The target is a Knr4/Smi1-like domain-containing protein from Acinetobacter, and the sequence used may be a single domain of it. The site is a largely helical face, mixing acidic and hydrophobic side chains, with loops at its edges. The binder is an antibody Fv, numbered sequentially along each chain.

Target: MTLLKTHIEFRSDNFPPTSEEKEEWDRQIWGHTLAKYLSEELPKYGLNVSDFINEDWGYLIPLADEKFKGIWVGCNHYQEYENGFWVFIDPCRPIIKKGFFKKIDISEQLTFVADILNEILTSNPEIYAQHWWDEKDMKLIGE

Starting design: VH: EVQLQESGTELVKPGASVKISCKASGYTFEFYRMHWVKQRPEQGLEWIGYIIALITFTKYNEKFKVKATLTADQSSSTAYMQLNSLTSEDSAVYFCKRGPRVDDPMDYWGQGTTLTVSS VL: DIELTQSPSSLSASLGGKVTITCKASQDIRGNLGWYQHKPGKGPRLLIHYASELLPGIPSRFRGSGSGRDYSFSISNLEGGDIATYYCLQFLRGETFGGGTKLEIK

All structures and changes in binding here come from computation, not measurement. Each mutant is built on and compared with the baseline, the best design up to that point.

## Heavy R33F

Relative to the starting design, heavy R33F is predicted to bind far better. Arg33, in CDR-H1, forms salt bridges with target Asp115 and Glu119, whereas Phe33 packs against target Ile116. Heavy Arg101 takes over the bridge to Asp115, which also gains a hydrogen bond from the heavy Val102 backbone, while heavy Asp103 leaves target Thr111. A nonpolar group seems to suit this spot, perhaps because other residues can satisfy the nearby acids. This mutant becomes the baseline.

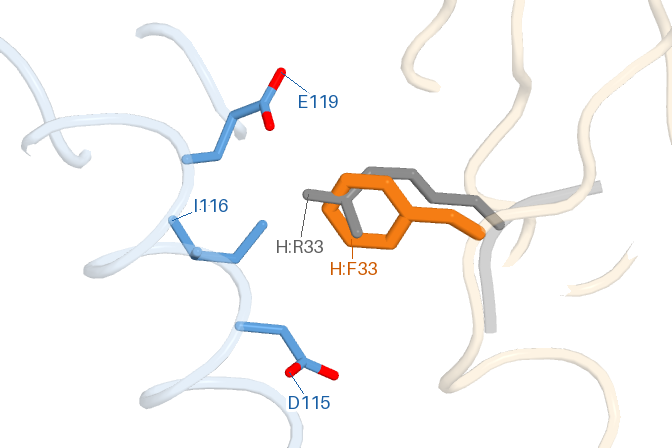
Heavy R33F beside target Asp115, Ile116 and Glu119, with the old side chain gray, the new one orange and the target's residues blue. Each close-up shows one of several predicted models, with close polar atoms joined by dashes; only those that persist from model to model count as bonds in the text.

## Heavy F33Y and I52N

Together, heavy F33Y and I52N push predicted binding sharply downward. Tyr33 only grazes target Tyr45, Phe112 and Ile116, while Asn52, in CDR-H2, lies against Phe112 as Ile52 does. Both mutations put polar groups on a hydrophobic patch, a plausible cost, though their effects cannot be separated. The baseline stays.

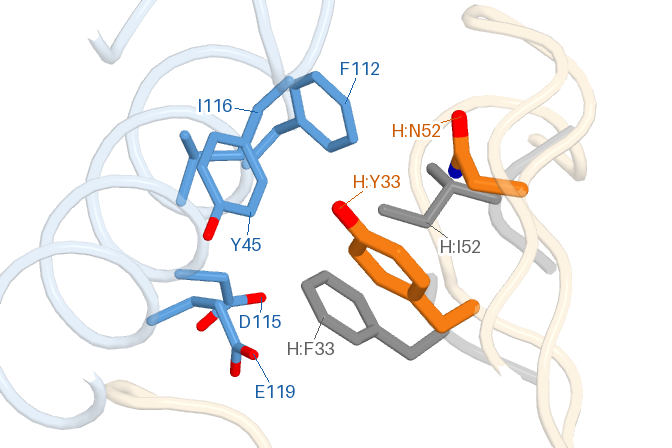
Heavy F33Y and I52N near target Tyr45, Phe112 and Ile116.

## Heavy F33Y and Y50A

The mutant with heavy F33Y and Y50A, modelled with the target, is seemingly a much weaker binder. It cannot be placed reliably, so its contacts are unknown. Alanine lacks the ring and hydroxyl that Tyr50 uses to engage target Glu119. Tyr33 is shared with the previous mutant, which makes it a suspect, but it is never tested alone. Neither mutation is kept.

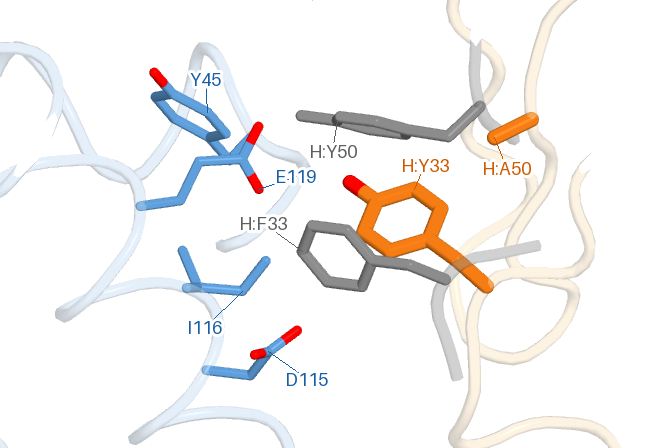
Heavy F33Y and Y50A with target Tyr45, Asp115, Ile116 and Glu119.

## Heavy F57W

With heavy F57W, predicted engagement of the target wanes. Phe57, in CDR-H2, rests on target Tyr45, and Trp57 reaches Lys44 as well. However, heavy Ile55 loses touch with target Phe112, suggesting that the larger ring disturbs its neighbour in this baseline. Phe57 stays.

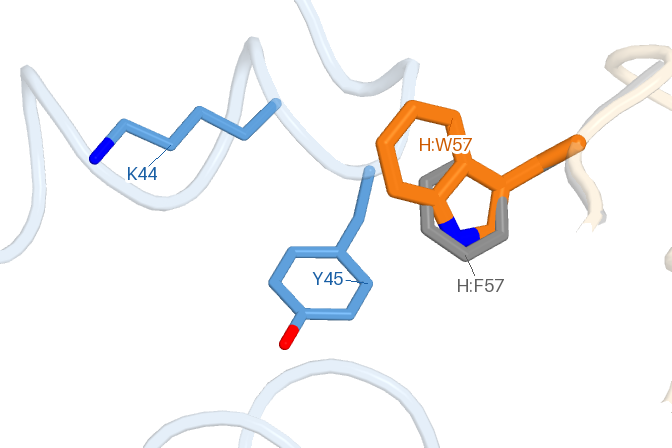
Heavy F57W next to target Lys44 and Tyr45.

## Heavy D103N

For heavy D103N, computed binding goes up. In the baseline, Asp103 of CDR-H3 packs against target Leu4 and Lys5 and hydrogen-bonds to the Lys5 backbone. Asn103 keeps all this and adds contact with Thr111. Heavy Phe33 now touches target Asp115, and heavy Arg101 trades packing for a hydrogen bond at Thr111. Shedding a negative charge near an acidic face, with little change in shape, may be what helps. The mutation joins the baseline.

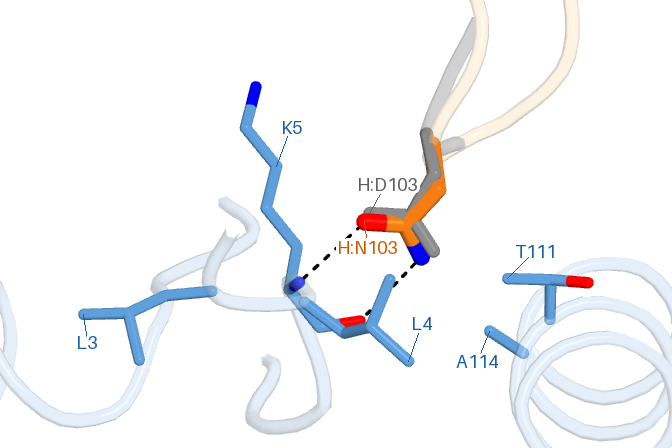
Heavy D103N among target Leu4, Lys5 and Thr111.

## Heavy I55S and light R30N

Relative to the baseline, heavy I55S with light R30N is predicted to bind better. Heavy Ile55 lies against target Tyr45, Gly46 and Phe112; Ser55 keeps only Tyr45 but hydrogen-bonds to its backbone. In CDR-L1, Arg30 bonds to the backbone of target Thr122 and Ile127 and touches Tyr128, whereas Asn30 bonds to the backbone of Gln130.

Small polar side chains may suit these exposed backbone groups, but neither mutation can be credited alone. Among other shifts, heavy Glu30 gains a salt bridge with target Lys67, though this also appears with F33Y and I52N and so is not enough in itself. Both mutations are carried forward.

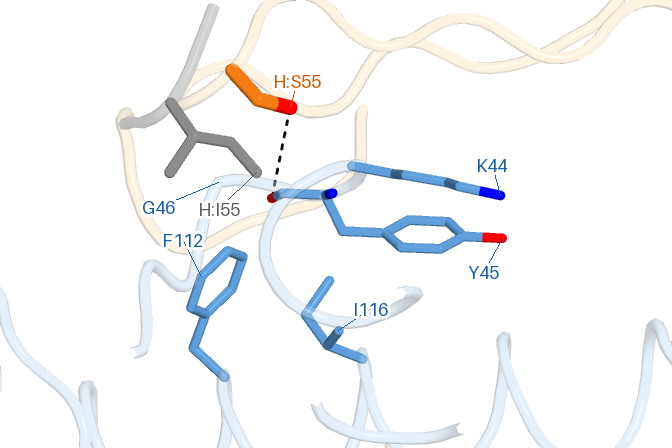
Heavy I55S near target Tyr45, Gly46 and Phe112.

## Heavy F57Y

Heavy F57Y leaves predicted binding basically where it is. Either ring packs against target Tyr45, and the added hydroxyl finds no partner on the target. The baseline keeps Phe57.

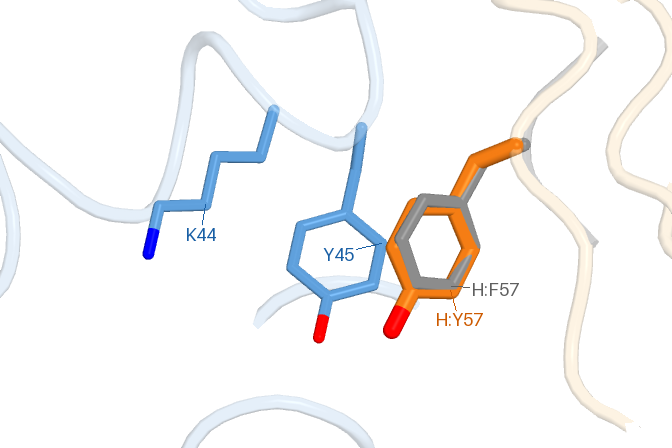
Heavy F57Y alongside target Lys44 and Tyr45.

## Heavy R101Q

Modelled in the complex, the heavy R101Q mutant is seemingly no different as a binder. Gln101 preserves the packing against target Thr111 and Asp115 and replaces the Asp115 salt bridge with a hydrogen bond. A long hydrogen-bond donor appears sufficient, charged or not. Arg101 remains.

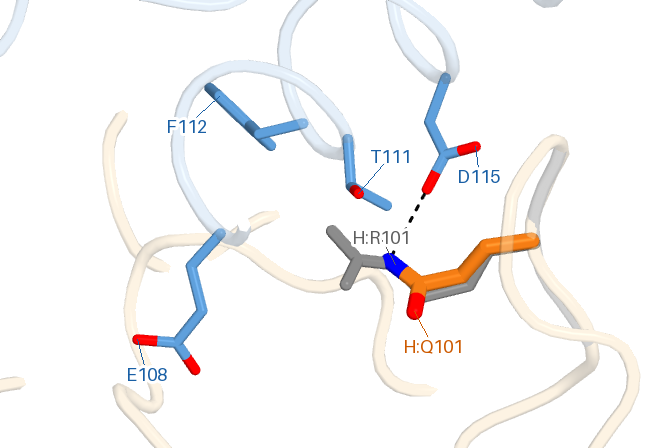
Heavy R101Q with target Thr111 and Asp115.

## Heavy Y32R and N103R

With heavy Y32R and N103R, engagement of the target is predicted to weaken. Tyr32 packs against and hydrogen-bonds to target Glu108. Arg32 forms a salt bridge there instead, as does heavy Arg101, but heavy Thr28 loses its hydrogen bonds to that residue. Arg103 still touches target Leu4 and Lys5, but gives up Thr111 and moves its backbone hydrogen bond from Lys5 to Leu3. The new salt bridges apparently fail to repay what is displaced, and the baseline stands.

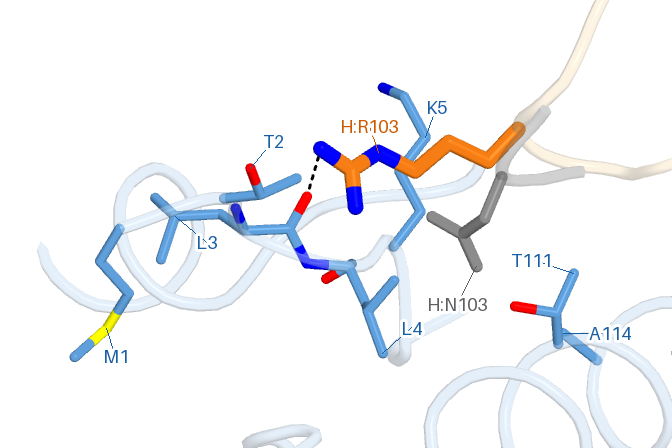
Heavy N103R near target Leu3, Leu4, Lys5 and Thr111.

## Heavy Y50F

For heavy Y50F, predicted binding stays about level. Phe50 still packs against target Glu119 without the hydrogen bond, and heavy Ile52 loses contact with target Tyr45. The hydroxyl looks dispensable, perhaps because heavy Lys59 also pairs with Glu119. Tyr50 is retained.

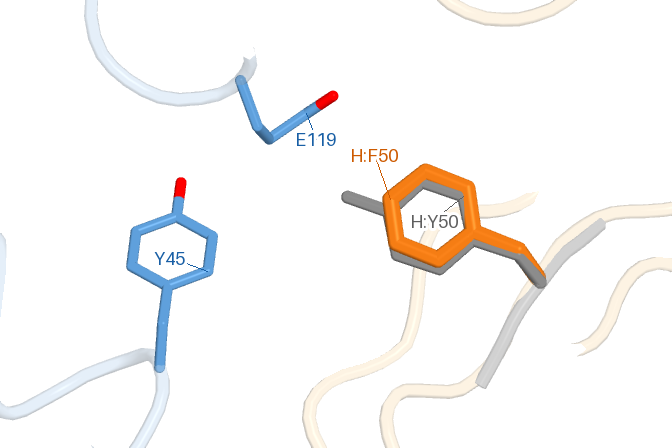
Heavy Y50F beside target Tyr45 and Glu119.

## Heavy F31Y

Compared with the baseline, heavy F31Y is expected to bind about the same. Both rings sit against target Phe68, Glu108, Gln109 and Phe112, with small contact changes at heavy Tyr32 and Arg101. The shared ring presumably does the work, and Phe31 stays.

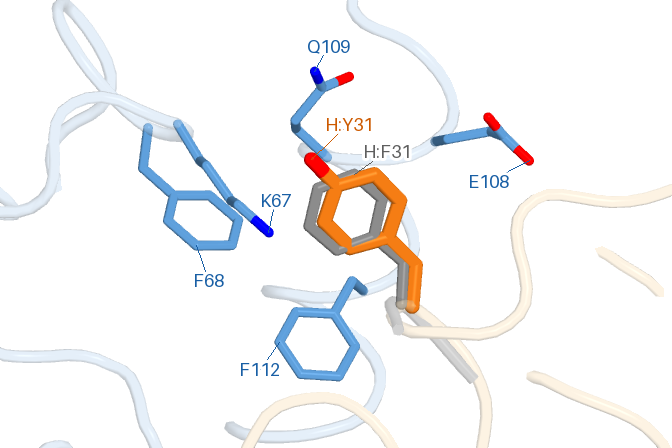
Heavy F31Y among target Phe68, Glu108, Gln109 and Phe112.

## Heavy V102S

Heavy V102S has essentially no effect on computed binding. Val102 packs against target Lys5, Ala114, Asn118 and Trp132. Ser102 touches only Ala114 among these, but keeps the backbone hydrogen bond to Asp115 and adds a side-chain one. The polar gain may offset the lost packing. The baseline is unchanged.

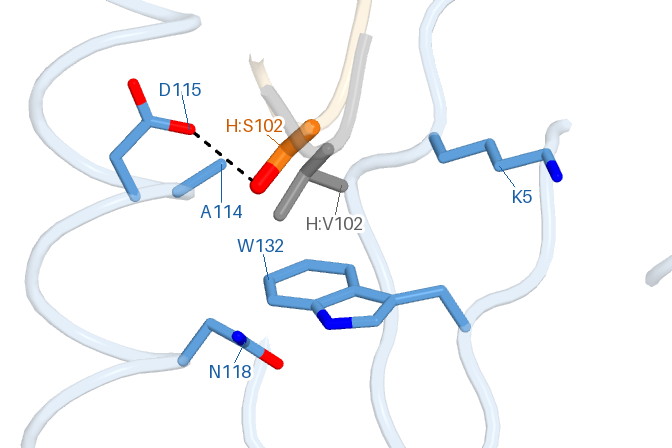
Heavy V102S with target Lys5, Ala114, Asp115, Asn118 and Trp132.

## Heavy Y32W and S55Y

The mutant with heavy Y32W and S55Y, as modelled, appears to be a weaker binder. Trp32 makes no lasting target contact, forfeiting the hold of Tyr32 on Glu108. Tyr55 touches target Gly46 but lacks the bond from Ser55 to the Tyr45 backbone. Heavy Thr28 and Phe31 also lose contacts. Either bulkier side chain could be responsible, and neither is kept.

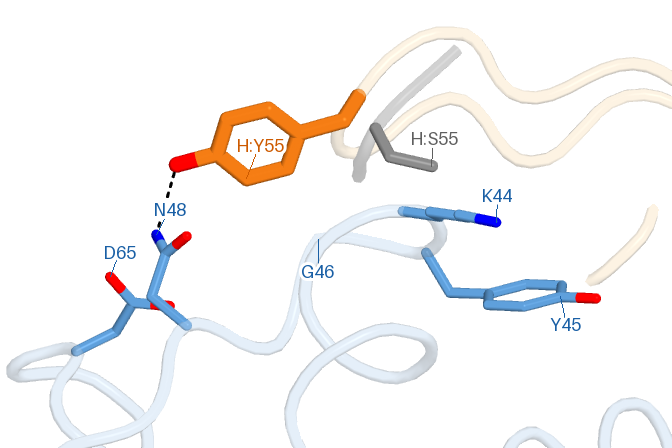
Heavy S55Y near target Lys44, Tyr45 and Gly46.

## Heavy F33L and F57W

With heavy F33L and F57W, predicted engagement persists largely unchanged. Phe33 by now packs against target Asp115, Ile116 and Glu119, while Leu33 merely brushes Ile116. Trp57 again spans target Lys44 and Tyr45, and heavy Leu54 gains contact with target Lys67. The contacts do not clearly explain the even result, though Trp57 may fit more easily beside Ser55 than beside Ile55. The baseline stays.

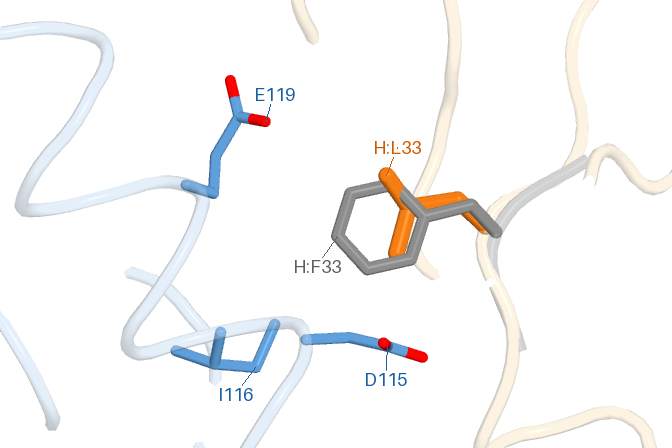
Heavy F33L with target Asp115, Ile116 and Glu119.

## The resulting design

The best design carries heavy R33F, I55S and D103N and light R30N. It is predicted to bind far better than the start, with a confidently modelled interface.

Final design: VH: EVQLQESGTELVKPGASVKISCKASGYTFEFYFMHWVKQRPEQGLEWIGYIIALSTFTKYNEKFKVKATLTADQSSSTAYMQLNSLTSEDSAVYFCKRGPRVNDPMDYWGQGTTLTVSS VL: DIELTQSPSSLSASLGGKVTITCKASQDINGNLGWYQHKPGKGPRLLIHYASELLPGIPSRFRGSGSGRDYSFSISNLEGGDIATYYCLQFLRGETFGGGTKLEIK

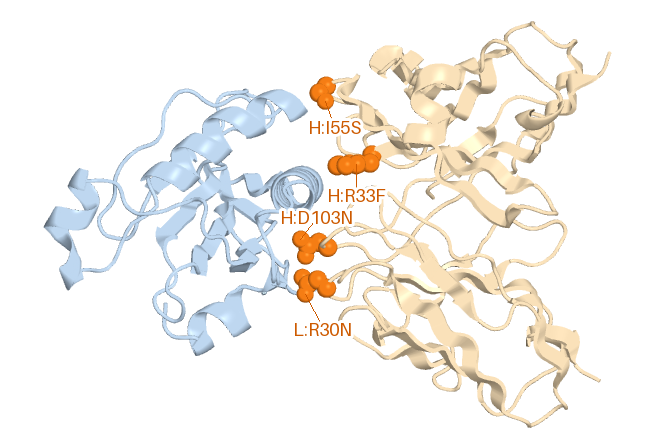
The whole final complex, with the target pale blue, the binder pale orange and the side chains that differ from the start as orange spheres.

## What the target wants

The predictions favor hydrophobic cover for target Tyr45, Phe68, Phe112 and Ile116, supplied by heavy Phe31, Phe33, Ile52, Leu54 and Phe57. A nonpolar side chain at heavy 33 is the clearest preference, and either Phe or Tyr serves at heavy 31, 50 and 57.

Around this patch, heavy Thr28 and Tyr32 hold target Glu108, heavy 101 and 102 meet Asp115, and heavy Lys59 pairs with Glu119. Arg or Gln suits heavy 101, and Val or Ser suits heavy 102. Near the target's exposed backbone, the models prefer compact, neutral polar residues: Asn at heavy 103 and, tested only together, Ser at heavy 55 and Asn at light 30.

The predictions discourage adding arginines simply because the site is acidic, and Trp at heavy 57 while Ile55 is present. They also disfavor Tyr at heavy 33, replacing heavy Tyr32, and Tyr at heavy 55, although each of these is seen only in double mutants.